# Reshaping a minibinder for ribosomal protein bL21

The target is large ribosomal subunit protein bL21 from Chlamydia trachomatis serovar L2.

Target sequence: MEPYAVIQTGNKQYQVRKGDVIDVELLDGISEENKEVLFQDVLFTFDGEKASVGAPTVGNAVVKGELVSFVRGEKVVAYKYKKRKNYHKKIGHRQNYLRVKISDLVM

Starting binder sequence: GEFDFGEYDFGGLTYSEAAQIFIKQSKKLRNQYIKELKKNKKNKKKIYKKYLSKRRRLRLAFLFLLEFIKKKND

Predicted starting complex, target first:
């Protein structure tokens, strides 16, 4: 069984292996000039032989990633429609995400 | 680590053992919370929110442990 970790960020959990690409909520300080992403809220690790379980987090565990891009989510579009006026009102909300490639599981 | 249940061999842990560890860690977390409240009575709301956040993460970590045990037993 391959090594993996479970991280928590943006109130979501991600089970990740080295080389995985995930989309996460925006994090402060991440940019094209500073692409290093560190996930320190690690709930669970498996190193290939032993598992470590957080209480609540696994101490000394860090998941490293690299920013691939900023990603804009699909707009949720709601049309309000009046028959005779052919009226369309776009009510949209886009979620912004960081696309991150997992570079290392430090466990 | 100091914030985990400990390390376990891929083949070594049962559901019953996992449950006992979770119960022990839950009590430890609650006791730490009570001690922190006694030390700093002016920040009760902040201390409570910190406890709730840690408690939620502990439960999530336990659920991933159960999934690991299930995967091992397949």
């Amino acid at each position: 069984m391959e090594p993996y970790a479970v991280i928590q960020t943006g109130n979501k959990q991600y089970q990740v292996r080295k080389g995985d690409v995930i989309d996460v909520e925006l994090l402060d300080g991440i940019s094209e000039e500073n692409k290093e992403v560190l996930f320190q809220d690690v709930l669970f690790t498996f190193d290939g032989e032993k598992a470590s379980v957080g209480a609540p987090t696994v101490g000394n565990a860090v998941v490293k990633g690299e920013l691939v891009s900023f990603v804009r989510g699909e707009k949720v579009v709601a049309y309000k429609y009046k028959k005779r006026k052919n009226y369309h009102k776009k009510i949209g909300h886009r979620q912004n995400y960081l696309r991150v490639k997992i570079s290392d599981l430090v466990m | 680590g100091e914030f985990d249940f400990g390390e376990y061999d891929f083949g070594g842990l049962t559901y019953s053992e996992a449950a006992q560890i979770f119960i022990k860690q839950s009590k430890k977390l609650r006791n730490q919370y009570i001690k922190e409240l006694k030390k700093n009575k002016k920040n009760k709301k902040k201390i409570y929110k910190k406890y709730l956040s840690k408690r939620r993460r502990l439960r999530l970590a336990f659920l991933f442990l159960l999934e690991f045990i299930k995967k091992k037993n397949d």

The structures and binding effects described here may be plausible, but all are computed and none is measured.

## The N-terminal loop and the middle of helix 2

What does Y8V do in the binder's N-terminal loop? The substitution is predicted to be neutral. Y8 makes a backbone-to-backbone hydrogen bond with target A51, while V8 rests against that residue instead, so the aromatic ring seems dispensable. The starting design remains the template, the best design so far, on which each round builds.

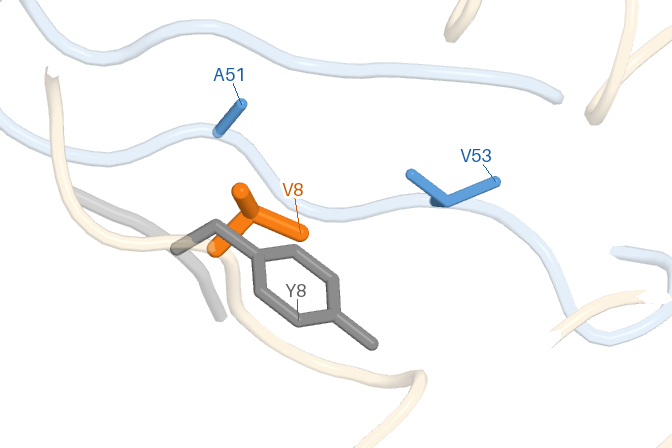
Y8V beside target A51 and V53, with the old side chain in gray, the new one in orange and target residues in blue. Only one of the repeated predictions is pictured each time, with dashes for its possible hydrogen bonds; the description keeps to bonds found in a majority of the models.

How does A61P fare in the binder's helix 2? The predicted effect is negative, and A61 stays. This alanine sits against target L43 and G54, and the variant cannot be placed reliably on the target. Proline lacks the backbone NH needed for helical hydrogen bonding, so it may distort the helix just where the proteins meet.

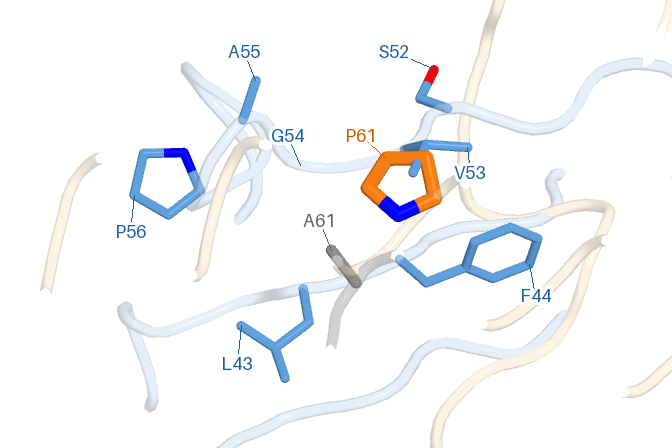
A61P laid onto the earlier design's pose, near target L43, G54 and P56.

What about loop substitution F10M together with A61T? By the model, this variant is less likely to bind. Binder F10 touches target M1 and F46 and forms a backbone hydrogen bond with target E49. Methionine gives up the flat ring, and threonine may crowd the space at position 61. Without a trustworthy model of the complex, either could be responsible, and neither is kept.

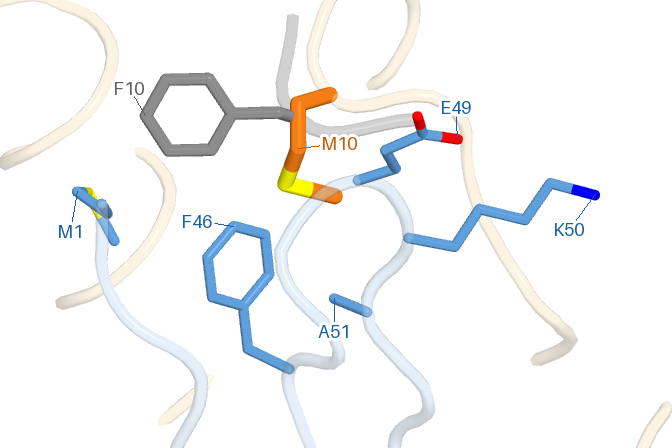
F10M with target M1, F46 and E49.

## Helix 1, helix 2 and the neighboring loop

What happens when Q25R in binder helix 1 joins R56H in helix 2? The pair is computed to be unfavorable and is dropped. In the template, Q25 leans on target A55, whereas R56 has no lasting partner on the target. A long, charged arginine may suit that small nonpolar contact poorly, but the variant's placement is uncertain and the two effects cannot be separated.

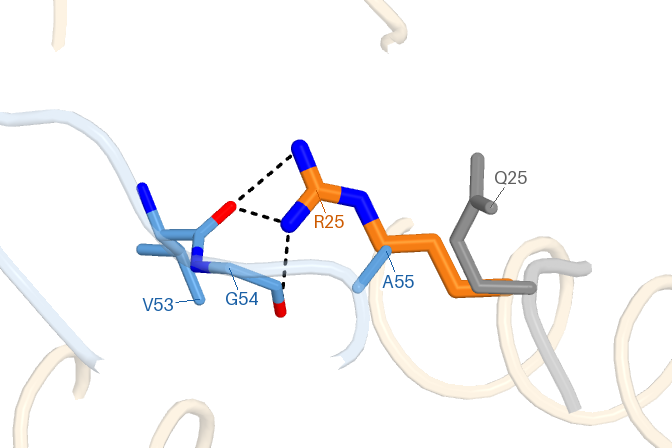
Q25R near target V53, G54 and A55.

How do R56Q and F68V, both in helix 2, work together? They are predicted to diminish binding, so the template stands. Binder F68 spreads its ring across a hydrophobic patch of target M1, F44, F46 and A51. Valine is probably too short to cover it, although the variant yields no dependable binding geometry and R56Q may contribute.

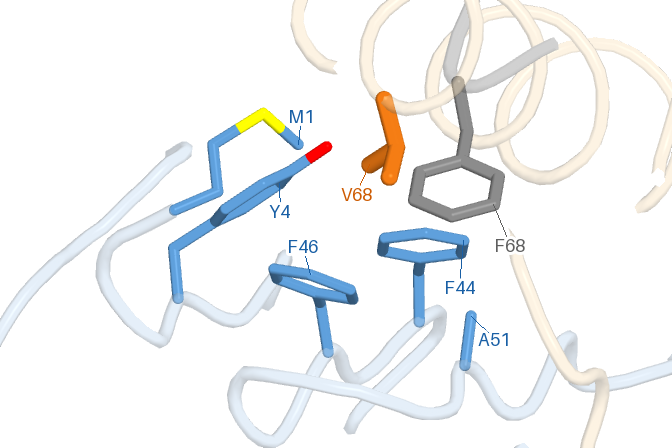
F68V among target M1, F44, F46 and A51.

And F68Y on its own? It is predicted to be deleterious, and F68 is retained. Tyrosine adds only a hydroxyl, yet the model no longer settles on a convincing complex. One reading is that a polar group is costly beside target F44 and F46, where it may shed water without finding a hydrogen-bond partner.

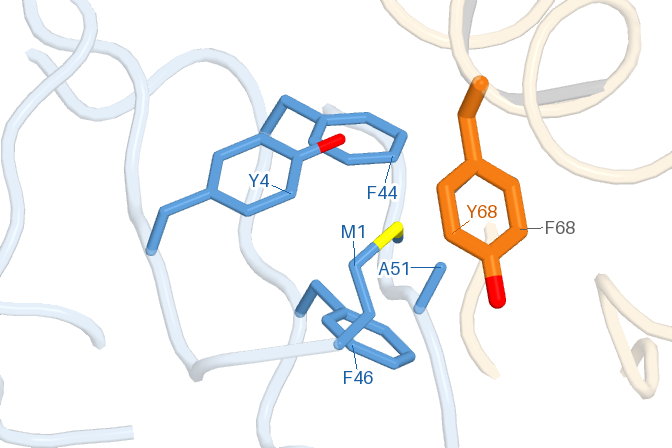
F68Y laid onto the earlier design's pose, with target M1, Y4, F44, F46 and A51.

What follows from combining D9Y in the loop with R56Q? The predicted effect is negative, and both are left behind. Binder D9 only grazes target E49 and K50, and R56 has no regular contact to lose. With no reliable structure for the variant, the contacts do not explain this result.

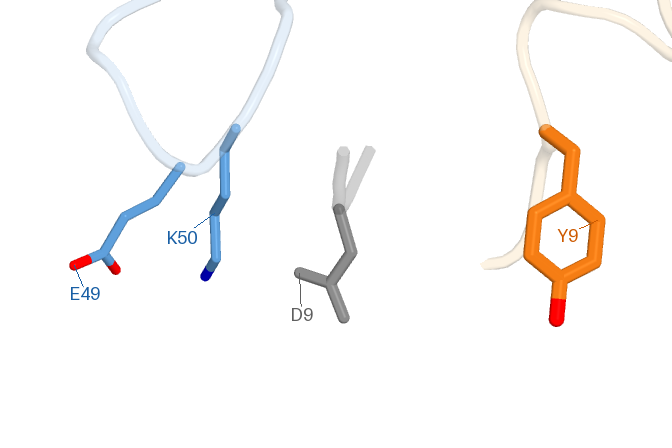
D9Y laid onto the earlier design's pose, beside target E49 and K50.

## The tip of the N-terminal loop

Does F3D, close to the binder's N-terminus, make a difference? It is predicted to boost binding and becomes the new template. D3 keeps the backbone hydrogen bond that F3 makes with target A55, so no new contact accounts for the gain. Since the backbone does the bonding, a small, water-friendly side chain may simply be easier to accommodate.

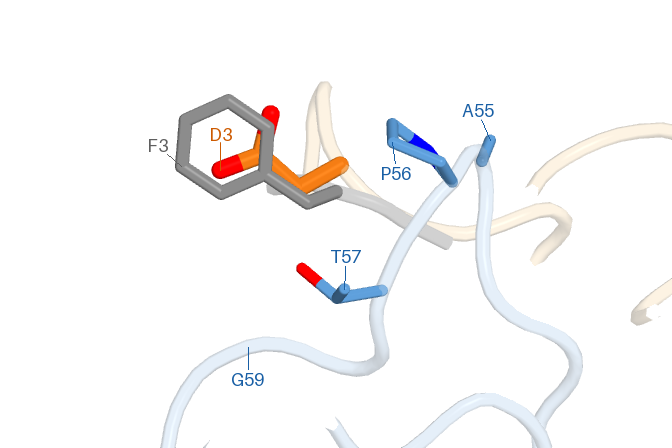
F3D near target A55, P56, T57 and G59.

What if that position changes again, as D3Q, alongside R56F in helix 2? The combination is computed to be unfavorable, so D3 and R56 remain. Q3 loses the hydrogen bond to target A55, and F56 lacks the glancing contacts that R56 now makes with target Q8, N11 and Q13.

Elsewhere, binder F5 and Y8 lose their backbone bonds to target V53 and A51, and binder E7 leaves target K50. Binder D9, F10 and R57 pick up packing against target K50, S52 and P56, respectively. This suggests a shifted loop whose new contacts do not repay the lost hydrogen bonds, though either substitution could be the cause.

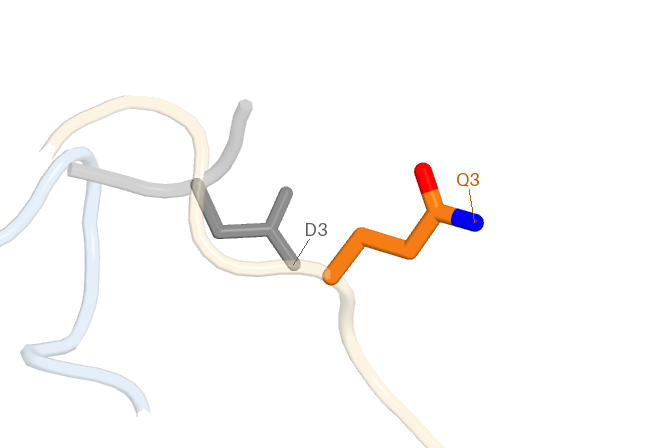
D3Q with the old binder laid onto the new pose and no target residue close enough to draw.

## The contact face of helix 2

How does the binder respond to F64T? By the model, it is far less likely to bind, and F64 stays. The ring lies across V6, Q13 and F44 on the target's strands, and the variant has no credible docked arrangement. Threonine is small, polar and a weak helix former, so it probably leaves much of that surface uncovered.

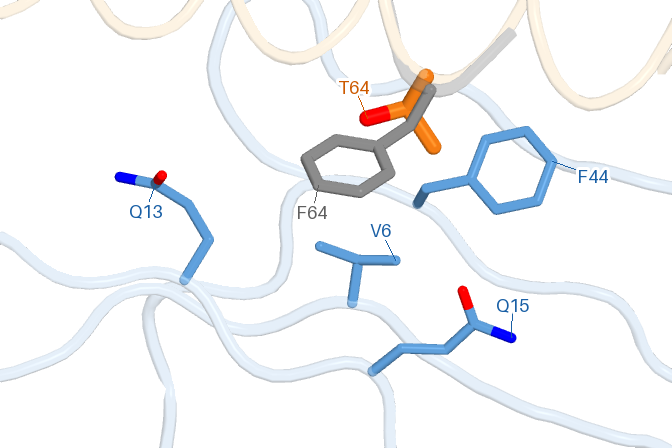
F64T with target V6, Q13, Q15 and F44.

What comes of R57K, which trades one positive side chain for another? It is predicted to be beneficial and joins F3D in the template. Like the arginine, K57 forms a salt bridge with target D41 and touches target L43. It also regains a contact with target P56 that is present at the start but missing after F3D. Lysine may fit more easily here while supplying the same charge.

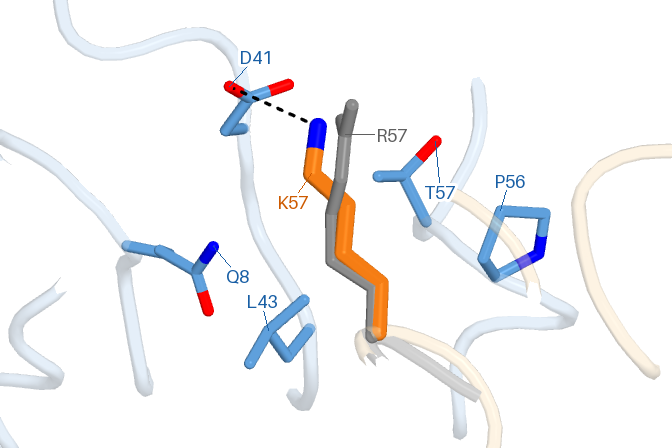
R57K near target D41, L43 and P56.

## The terminal loops and the hydrophobic patch

What is the effect of Y8A and D74Q, in loops at opposite ends of the binder? The predicted effect is positive, and both enter the template. A8 preserves the backbone hydrogen bond with target A51, while position 74 holds no consistent contact before or after. Binder K57 even slips off target P56, so the contacts offer no explanation. Neither substitution can claim the gain, but as with Y8V, the tyrosine ring looks unnecessary.

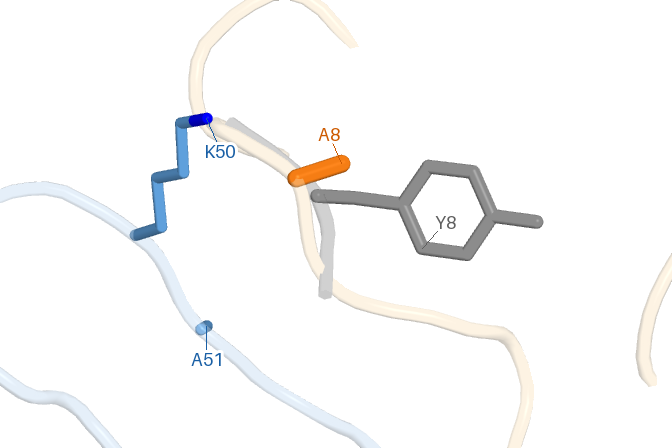
Y8A beside target K50 and A51.

How do F64H and F68Y fare as a pair in helix 2? Together they are predicted to diminish binding, and both phenylalanines stay. H64 still meets target V6 and F44 but loses Q13, while Y68 retains the contacts with target M1, F44, F46 and A51. More polar rings may be a poorer match for this mostly hydrophobic surface. Because F68Y alone is computed to be unfavorable on the starting design, the loss cannot simply be assigned to histidine.

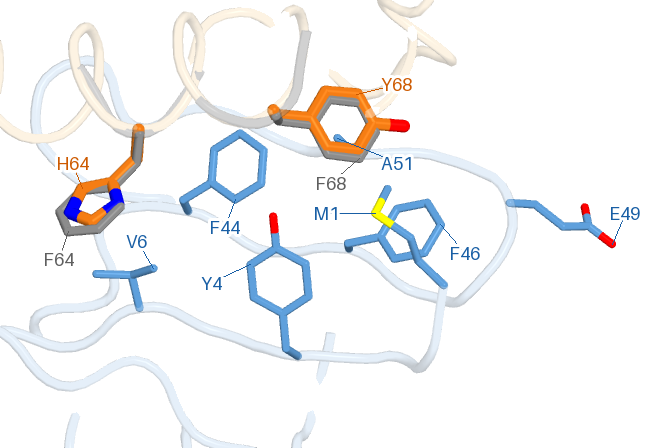
F64H and F68Y with target M1, V6, F44, F46 and A51.

What does L65P do in the same helix? It is predicted to be strongly deleterious and is discarded. Binder L65 nestles against target F44 and V53, and the model finds no secure placement for the variant. Proline probably both removes that hydrophobic packing and disturbs the helix carrying binder F64 and F68.

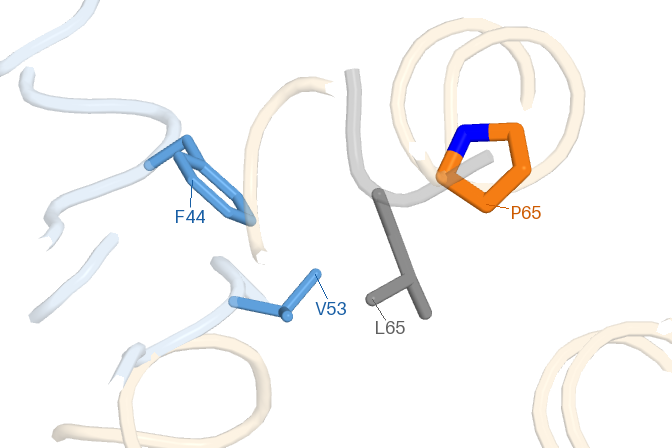
L65P laid onto the earlier design's pose, by target F44 and V53.

Where does loop substitution D4L lead when paired with A61V? The predicted effect is strongly negative, leaving the template unchanged. Binder D4 only skims the target around V53 to G59, while A61 fits against target L43 and G54. The variant's contacts cannot be read with confidence. Crowding or helix strain from valine would agree with the proline and threonine rounds at position 61, but D4L may share the blame.

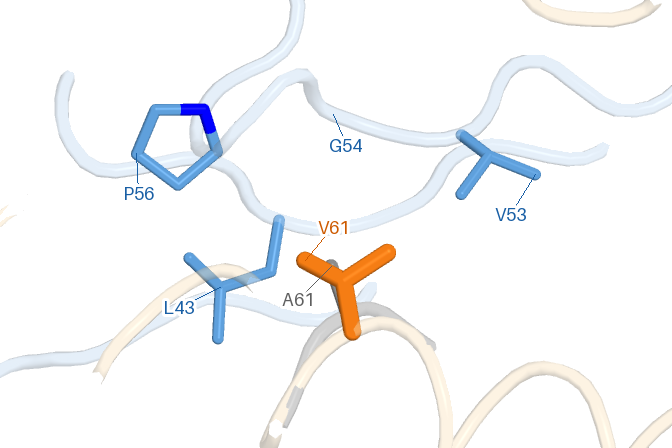
A61V near target L43, V53, G54 and P56.

What do D4G and F10V do together in the N-terminal loop? The pair is computed to be favorable and is carried forward. In place of the faint contacts of D4, G4 makes a backbone hydrogen bond with target T57, perhaps because glycine allows a wider range of backbone angles. F10 lies against target A51 and V53 in this template. V10 keeps those partners, adds target S52 and forms a backbone bond with A51.

Binder D9 also gains packing against target K50 and a hydrogen bond to the backbone of target A51. Binder F62 picks up packing on target V53 as binder F5 loses it, and binder E7 leaves both target K50 and the like-charged target D47. The loop appears to settle with more hydrogen bonding and less repulsion, though neither substitution is tested alone.

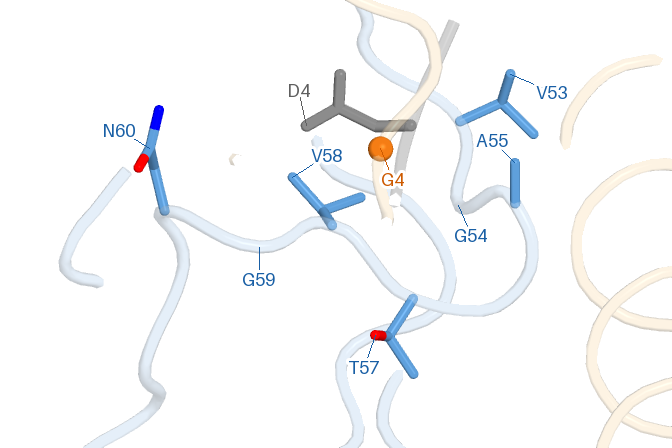
D4G near target A55, T57, V58 and G59.

## The whole interface

The best design overall carries F3D, D4G, Y8A, F10V, R57K and D74Q. By the model, it is far more likely to bind than the starting design.

Final binder sequence: GEDGFGEADVGGLTYSEAAQIFIKQSKKLRNQYIKELKKNKKNKKKIYKKYLSKRRKLRLAFLFLLEFIKKKNQ

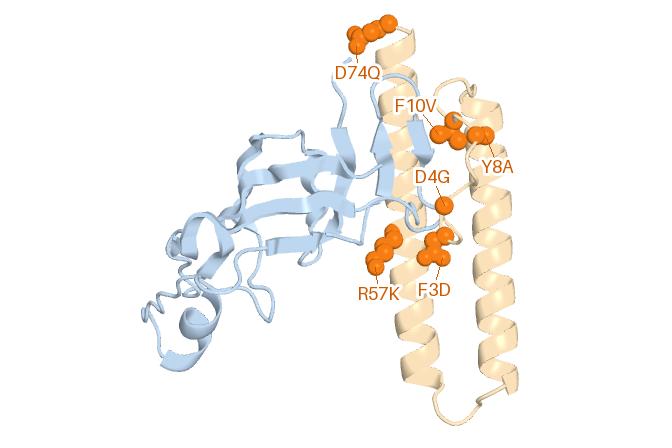
The final complex, with the target in pale blue, the binder in pale orange and side chains that differ from the start as orange spheres.

The predictions favor a binder that covers the target's hydrophobic strands with an unbroken helix. Binder F64 lies over target V6, Q13 and F44, binder L65 over target F44 and V53, and binder F68 over target M1, Y4, F44, F46 and A51. Large nonpolar side chains seem to suit these positions, along with a small alanine at binder position 61. Nearby, a positive charge at binder position 57 pairs with target D41, with lysine preferred to arginine. Binder Q25, K54 and L58 cover the target loop at A55 and P56.

In the binder's N-terminal loop, the predictions favor backbone hydrogen bonding: D3, G4, F5 and V10 pair with target A55, T57, V53 and A51, respectively. The favored loop has aspartate at position 3 and compact residues at 4, 8 and 10, although those compact residues all arrive in paired substitutions.

The predictions argue against proline in helix 2, smaller or more polar replacements for binder F64 and F68, and changes that undo the loop's backbone pairing. Branched side chains at binder position 61 also look risky, on the weaker evidence of paired substitutions.